# Reading the interface of a GPCPD1 minibinder

A tryptophan sits at the end of an exposed strand in our target, the CBM20 domain of human glycerophosphocholine phosphodiesterase GPCPD1. An 88-residue minibinder pairs a strand of its own with that edge, flanked by helices and loops. All structures and binding outcomes here are computed, not measured.

Target sequence: MTPSQVAFEIRGTLLPGEVFAICGSCDALGNWNPQNAVALLPENDTGESMLWKATIVLSRGVSVQYRYFKGYFLEPKTIGGPCQVIVHKWETHLQPRSITPLESEIIIDDGQFGI

Starting binder: STLVIIIILILIELGAVSQDAHFAVYRGKNGTVIYVLEPGEIPPDLPGFEFVMIIDFSRKSRREIRRLAREERRRHPRLYREVLRRIQ

Backbone model:
């Protein structure tokens, strides 16, 4: 595997406690399983940021497809308890977003959630 | 499932989802997915998950929803508080 460090960036607004997550066609993006999606983090410590980001290592030269969703990840406090994921809204574009990383480091500005 | 009901009731109380929305519940090996359906949307296939049911609270009054939330909070206070904390 030839690695590529890919920073995914998206903008939008969320309800309190809600996060953006990215889910896609490879192991690193959870193989389309929402429980294995990668949660994004806001870029601004003041809470004024509309930019959300996750940096994920992908295989260079390998095409991946992905979509964002927004919702909640609720992990139980008890060992062995089920992990709960709430998908409030899933990007429903006819085609998923796609990238084939070709460099060792890439920033992907995906714009507004849902567009 | 008690946990799924608590989650949905809290989301409705917070205004995060509409009481009129339909909630598709899926179960997998690693846990549960609650998917909020758009009007007219058929529950999508989710790899690794089995569709279980749709929960529909649209026929209940707002007063009945609040009563259900109070009852779940009373019966499962620690679980209710943890879910509320994690959503907020």
């Amino acid at each position: 595997m030839t690695p590529s460090q890919v920073a995914f960036e998206i903008r939008g607004t969320l309800l309190p406690g809600e996060v953006f997550a990215i889910c896609g066609s490879c192991d690193a993006l959870g193989n389309w399983n929402p429980q294995n999606a990668v949660a994004l983090l806001p870029e601004n410590d003041t809470g004024e940021s509309m930019l959300w980001k996750a940096t994920i290592v992908l295989s260079r030269g390998v095409s991946v497809q992905y979509r964002y969703f927004k919702g909640y990840f609720l992990e139980p406090k008890t060992i062995g308890g089920p992990c709960q994921v709430i998908v409030h809204k899933w990007e429903t574009h006819l085609q998923p977003r796609s990238i084939t990383p070709l460099e060792s480091e890439i920033i992907i500005d995906d714009g507004q959630f849902g567009i | 499932s008690t946990l799924v009901i608590i989650i949905i009731l809290i989301l409705i109380e917070l205004g995060a989802v509409s009481q009129d929305a339909h909630f598709a519940v899926y179960r997998g090996k690693n846990g549960t997915v609650i998917y909020v359906l758009e009007p007219g949307e058929i529950p999508p296939d989710l790899p690794g998950f089995e569709f279980v049911m749709i929960i529909d609270f649209s026929r209940k009054s707002r007063r009945e929803i609040r009563r259900l939330a109070r009852e779940e909070r009373r019966r499962h206070p620690r679980l209710y508080r943890e879910v509320l904390r994690r959503i907020q």

Each variant is compared with the current lead, initially the starting binder. Residues belong to the binder unless marked as the target's.

## The paired strands

Thr32 and Ile34 hydrogen-bond to the target's backbone, and also contact target Gln84 and Ile86, respectively. Does Thr32→Val/Ile34→Val hurt binding? Yes, it is predicted to, and no reliable bound structure emerges. Losing a hydroxyl, shortening a packing side chain, or both could be responsible.

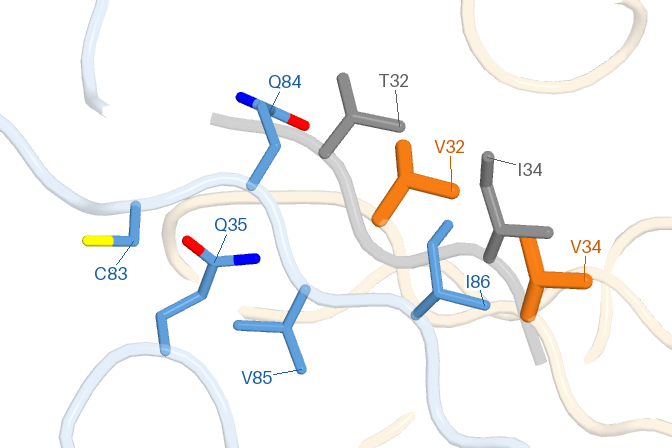
Thr32→Val/Ile34→Val near target Gln84 and Ile86, with old side chains gray, new ones orange and target residues blue. The close-ups each come from a single predicted structure, whose polar contacts are dashed; the text goes by what most predictions agree on, which may be fewer bonds.

Leu3 rests against target Gln84, and Tyr35 against target Val87. With Leu3→Ile/Tyr35→His, is binding tightened or loosened? Loosened, by the look of the prediction. The binder's placement is too uncertain to explain why.

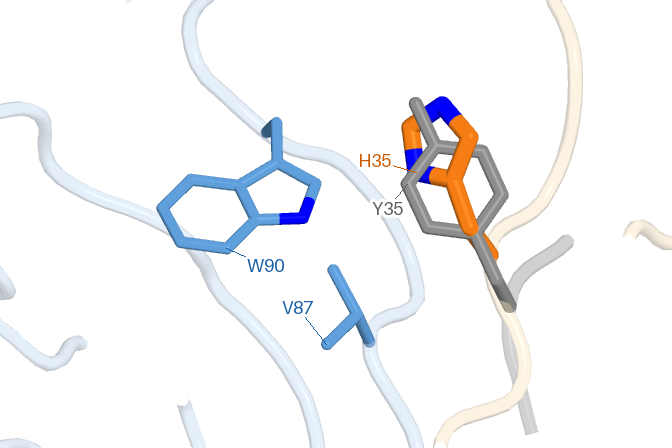
Tyr35→His beside target Val87 and Trp90.

Val33 grazes the target, while Val36 pairs with target Val87 and leans on target His88. Suppose Val33→Phe/Val36→His were present: would the binder be poorer? Yes, far poorer in the model, with no dependable docked position. Bulky rings may crowd the paired strands.

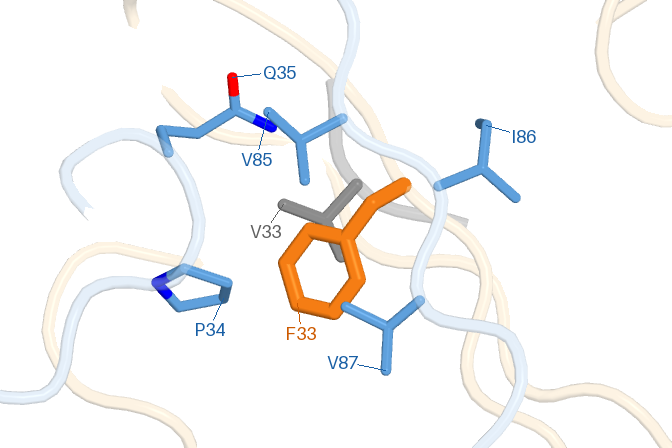
Val33→Phe near target Pro34, Val85 and Val87.

Tyr35 covers target Val87, and Gln88 brushes target Pro16 and Gly17. What does Tyr35→His/Gln88→Arg do to affinity? It lowers predicted affinity sharply and leaves the complex uncertain. Both His35 variants lose, though neither isolates that edit. The starting binder remains the current lead.

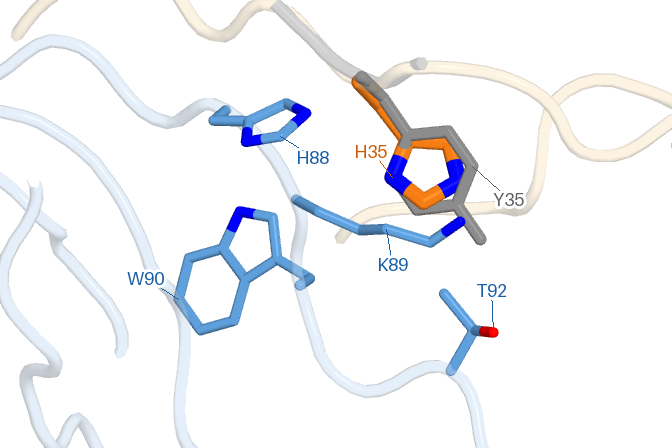
Tyr35→His near target His88 and Trp90, with the old binder overlaid on the new pose.

## The third helix and the strand beside it

Arg86, in the third helix, touches target Leu74 and hydrogen-bonds to the backbone of target Glu75. Is Arg86→Gln likely to improve, impair or maintain binding? It improves predicted binding and gives us a new lead. Glutamine keeps both contacts, and Leu3 gains one with target Ile79. A plausible benefit is the removal of positive charge near target Lys77.

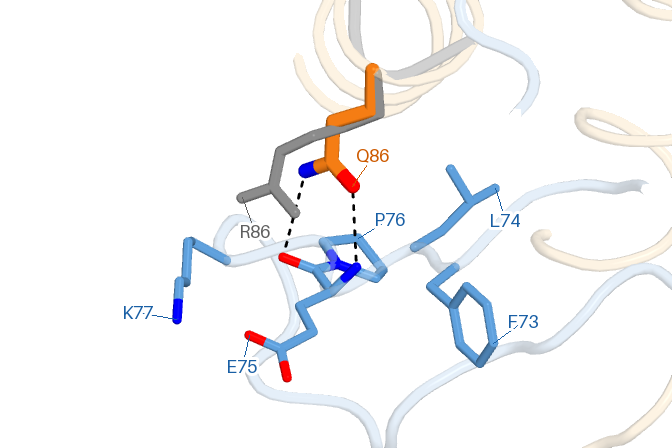
Arg86→Gln beside target Leu74, Glu75 and Lys77.

Thr32 bonds to the target's strand and to target Gln35, while Ile87 meets target Tyr72. Is the Thr32→Gln/Ile87→Trp version a better binder than the current lead? No, the model suggests it is probably poorer, and it is set aside. Trp87 reaches more of the target, but Leu3, Leu11 and Val33 lose contacts, perhaps the price of accommodating larger side chains.

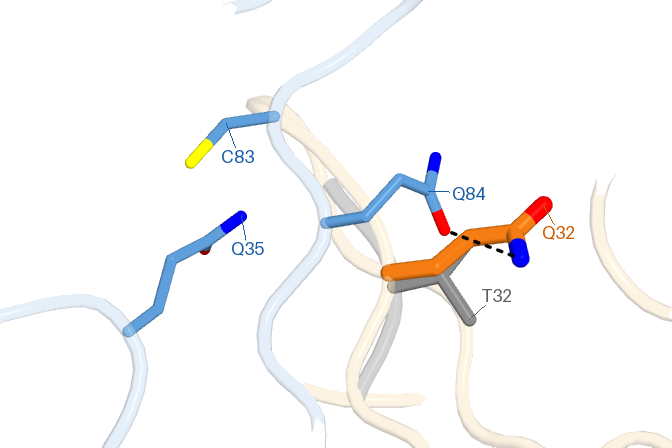
Thr32→Gln near target Gln35, Cys83 and Gln84.

On the strand, Tyr35 now lies against target Val87 and Trp90. Does Tyr35→Glu hurt binding? No, it is predicted to help slightly, and it stays. Glutamate still touches target Val87 and hydrogen-bonds to target Trp90. That bond may just outweigh losses elsewhere, including Glu38's salt bridge to target Lys89.

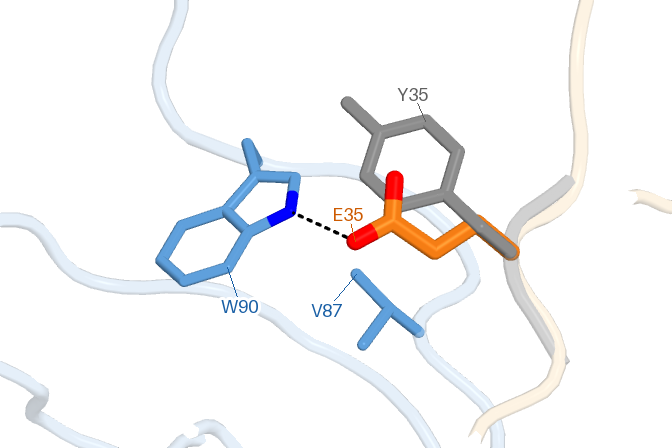
Tyr35→Glu beside target Val87 and Trp90.

With Glu35→Gln, which neutralizes this partner of target Trp90, is binding tightened or loosened? Seemingly neither, in the model, so Glu35 stays. Glutamine also bonds to the tryptophan, suggesting that accepting a hydrogen bond matters more here than carrying a charge.

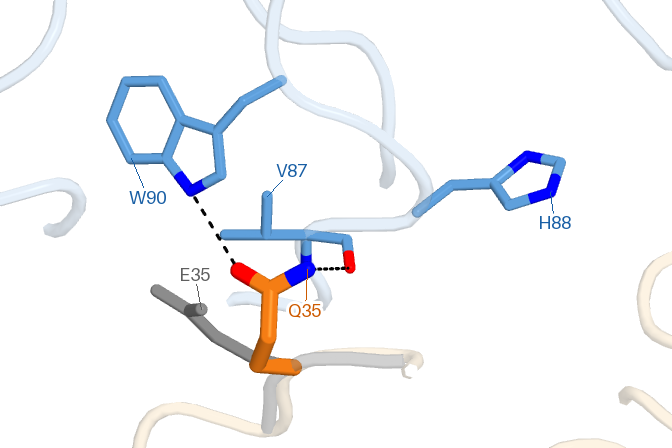
Glu35→Gln near target Val87, His88 and Trp90.

## The loops and their neighbors

Ala16, in a loop, hardly reaches target Leu15, Tyr72 and His88, and Ile87 sits against the same tyrosine. Suppose Ala16→Arg/Ile87→Leu were present: would the binder be poorer? No, it is predicted to be better, and both edits carry forward. Arg16 lies along target Leu15, Pro16 and Tyr72 and bonds to the proline's backbone, while Leu87 adds target Leu74. Either could help by covering more nonpolar surface.

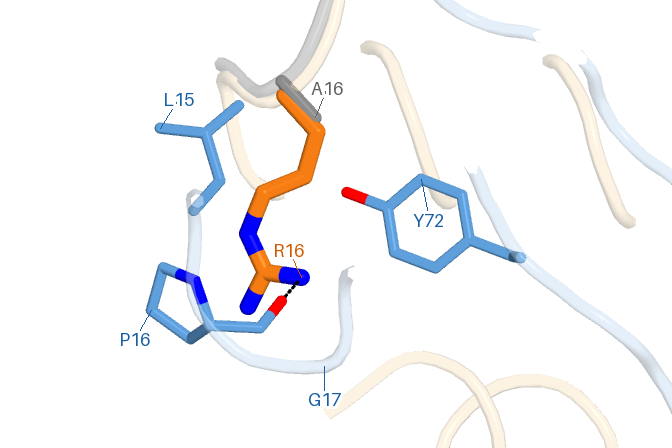
Ala16→Arg near target Leu15, Pro16 and Tyr72.

Arg16 now fills that patch, and Val36 still pairs with target Val87. What does Arg16→Ala/Val36→Pro do to affinity? It lowers it greatly in the model. Alanine gives up the loop contacts, and proline, lacking an amide hydrogen, loses the backbone bond. Both losses plausibly contribute.

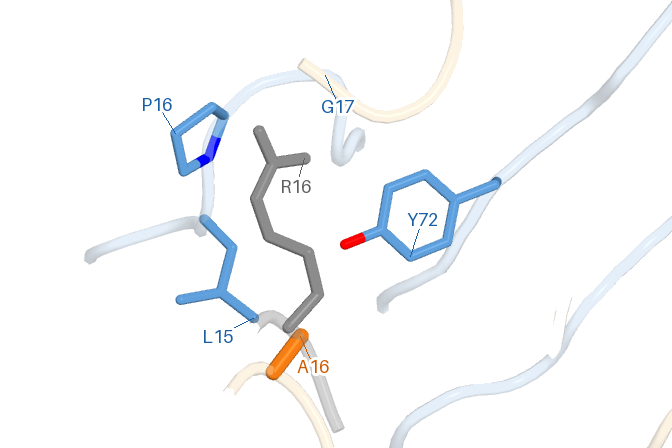
Arg16→Ala near target Leu15, Pro16 and Tyr72.

Leu3 contacts target Ile79 and Gln84, Val33 meets target Gln35, and Gln86 hydrogen-bonds to target Glu75 and Thr78. Should Leu3→Ile/Val33→Ile/Gln86→Arg improve, impair or maintain binding? It is expected to impair it. Ile3 keeps its partners and Ile33 shifts to target Pro34, but Arg86 loses both bonds. This fits the earlier preference for glutamine, although the isoleucines may share the blame.

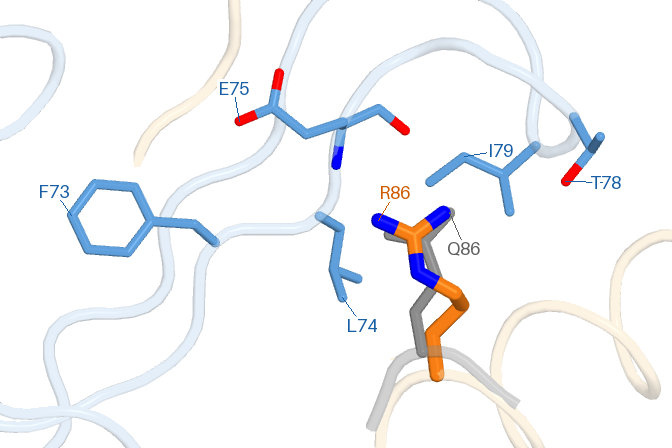
Gln86→Arg beside target Leu74, Glu75 and Thr78.

Among the loops, Arg16 covers target Leu15, Pro16 and Tyr72, Leu46 has no lasting target contact, and Phe49 touches target Asn33 and Gln35. Is the Arg16→His/Leu46→Tyr/Phe49→Tyr version better than the current lead? Yes, it is the better predicted binder and takes over.

His16 hydrogen-bonds to target Tyr72, and Tyr49 preserves the old packing. Tyr46 settles against target Pro34 and Trp90, bonding to the latter. This added patch is an attractive explanation, but the edits arrive together.

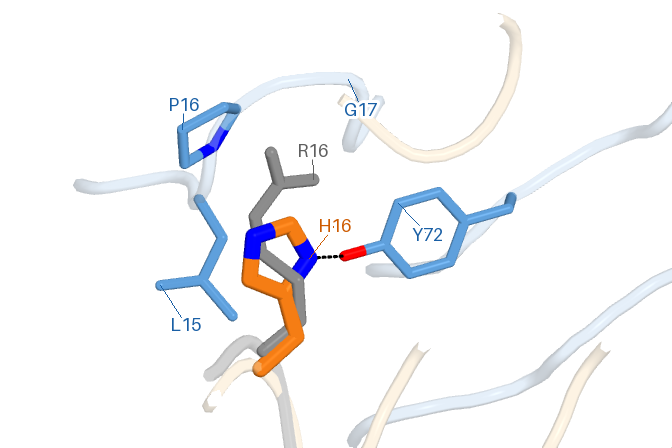
Arg16→His near target Leu15, Pro16 and Tyr72.

His16 bonds to target Tyr72, Asn30 skims the target, and Ile42 makes no consistent contact. Does His16→Arg/Asn30→Glu/Ile42→Pro hurt binding? Yes, predicted binding falls. Arg16 trades the tyrosine bond for backbone bonds, and Glu30 reaches target Asn36. The trade may be unfavorable, or proline may strain its loop; the contacts do not settle it.

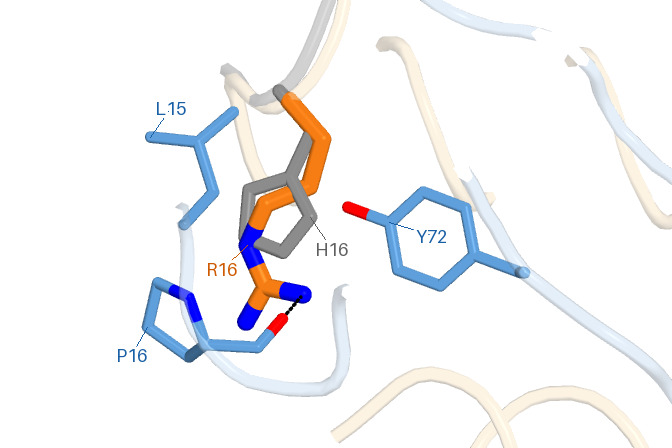
His16→Arg near target Leu15, Pro16 and Tyr72.

## Across the helices and the central strand

Leu11, in the first helix, touches target Tyr72, while Gln86 contacts target Leu74, Glu75 and Thr78. With Leu11→Tyr/Gln86→Asp, is binding tightened or loosened? Slightly tightened, the model suggests, and both edits stay. Tyr11 spans target Tyr72 and Ile86. Asp86 exchanges the bond to target Thr78 for a salt bridge with target Lys77. Glu35 loses its bond to target Trp90, which may limit the gain.

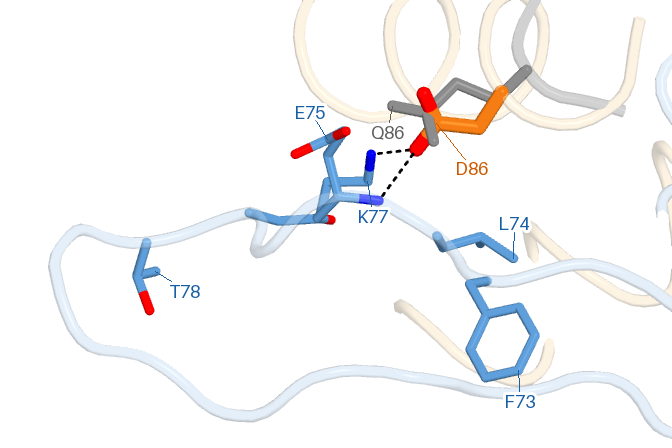
Gln86→Asp beside target Leu74, Glu75 and Lys77.

Ile34 rests on target Ile86, Tyr49 now bonds to target Asn33 and Gln35, and Asp86 holds the salt bridge. Suppose Ile34→Trp/Tyr49→Ser/Asp86→Met were present: would the binder be poorer? Yes, far poorer by prediction. Serine loses the ring's packing and methionine the charge pair. Trp34 keeps the strands paired, but Ile7 loses target Leu74 and Gln84, possibly because the large ring displaces the first helix.

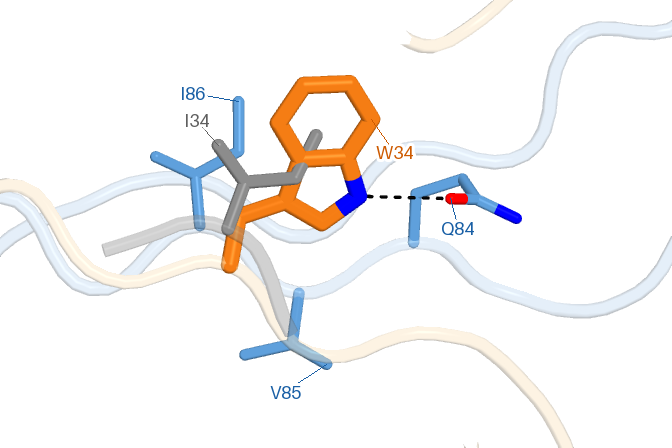
Ile34→Trp near target Gln84, Val85 and Ile86.

Asn30, Thr32 and Val36 all make backbone bonds along the target's strand. What does Asn30→Leu/Thr32→Met/Val36→Leu do to affinity? It lowers the computed affinity. The pairing survives, but Tyr49 loses some contacts. Threonine and valine branch close to the backbone and favor strands, so replacing them may make this edge less stable.

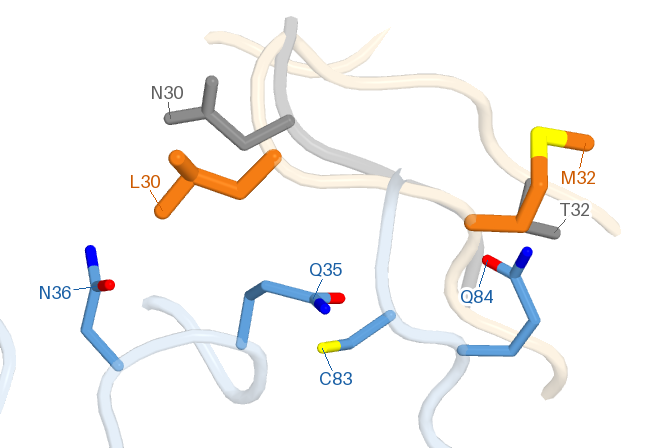
Asn30→Leu/Thr32→Met near target Gln35, Cys83 and Gln84.

Glu35 touches target Val87, and Asp86 pairs with target Lys77. Would Glu35→Trp/Asp86→Gln improve, impair or maintain binding? It is predicted to impair it, so the current lead stands. Trp35 adds packing against target Trp90, which perhaps cannot repay the lost salt bridge and His16's lost contact with target Pro16.

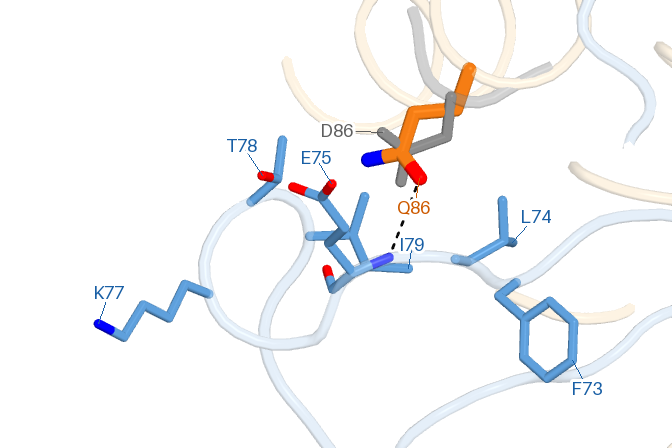
Asp86→Gln beside target Leu74, Glu75 and Lys77.

## The whole interface

The best design overall carries Leu11→Tyr/Ala16→His/Tyr35→Glu/Leu46→Tyr/Phe49→Tyr/Arg86→Asp/Ile87→Leu. It is predicted to bind far better than the start, with a confidently modelled interface.

Final binder: STLVIIIILIYIELGHVSQDAHFAVYRGKNGTVIEVLEPGEIPPDYPGYEFVMIIDFSRKSRREIRRLAREERRRHPRLYREVLRDLQ

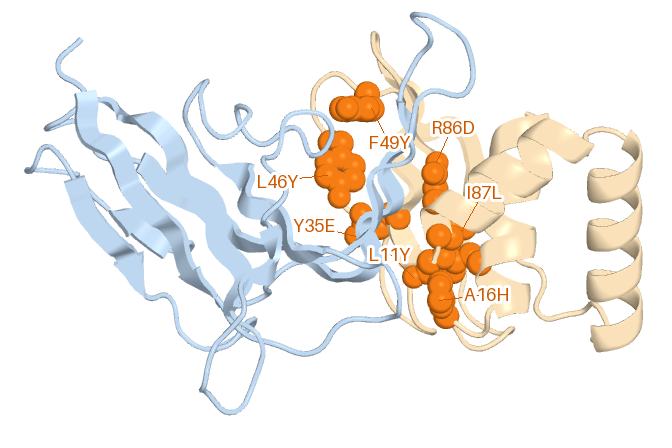
The final complex, with the target pale blue, the binder pale orange and side chains that differ from the start as orange spheres.

The predictions favor a binder strand paired with target Cys83, Val85 and Val87, using the compact, branched side chains of Thr32, Val33, Ile34 and Val36. Position 35 does about equally well with glutamate or glutamine.

Around that strand, they favor Ile7, Tyr11 and Leu87 over the nonpolar surface of target Tyr72, Leu74 and Ile86. The preferred loops carry rings that both pack and hydrogen-bond: His16 by target Tyr72, Tyr46 by target Trp90, and Tyr49 by target Asn33 and Gln35, though their separate contributions are unresolved. Near target Lys77, position 86 fares better with glutamine than arginine, and possibly better still with aspartate.

The predictions argue against positive charge at 86 and, on the evidence of combined edits, against proline at 36, bulky replacements along the strand, histidine at 35, and shrinking the side chains at 16 or 49.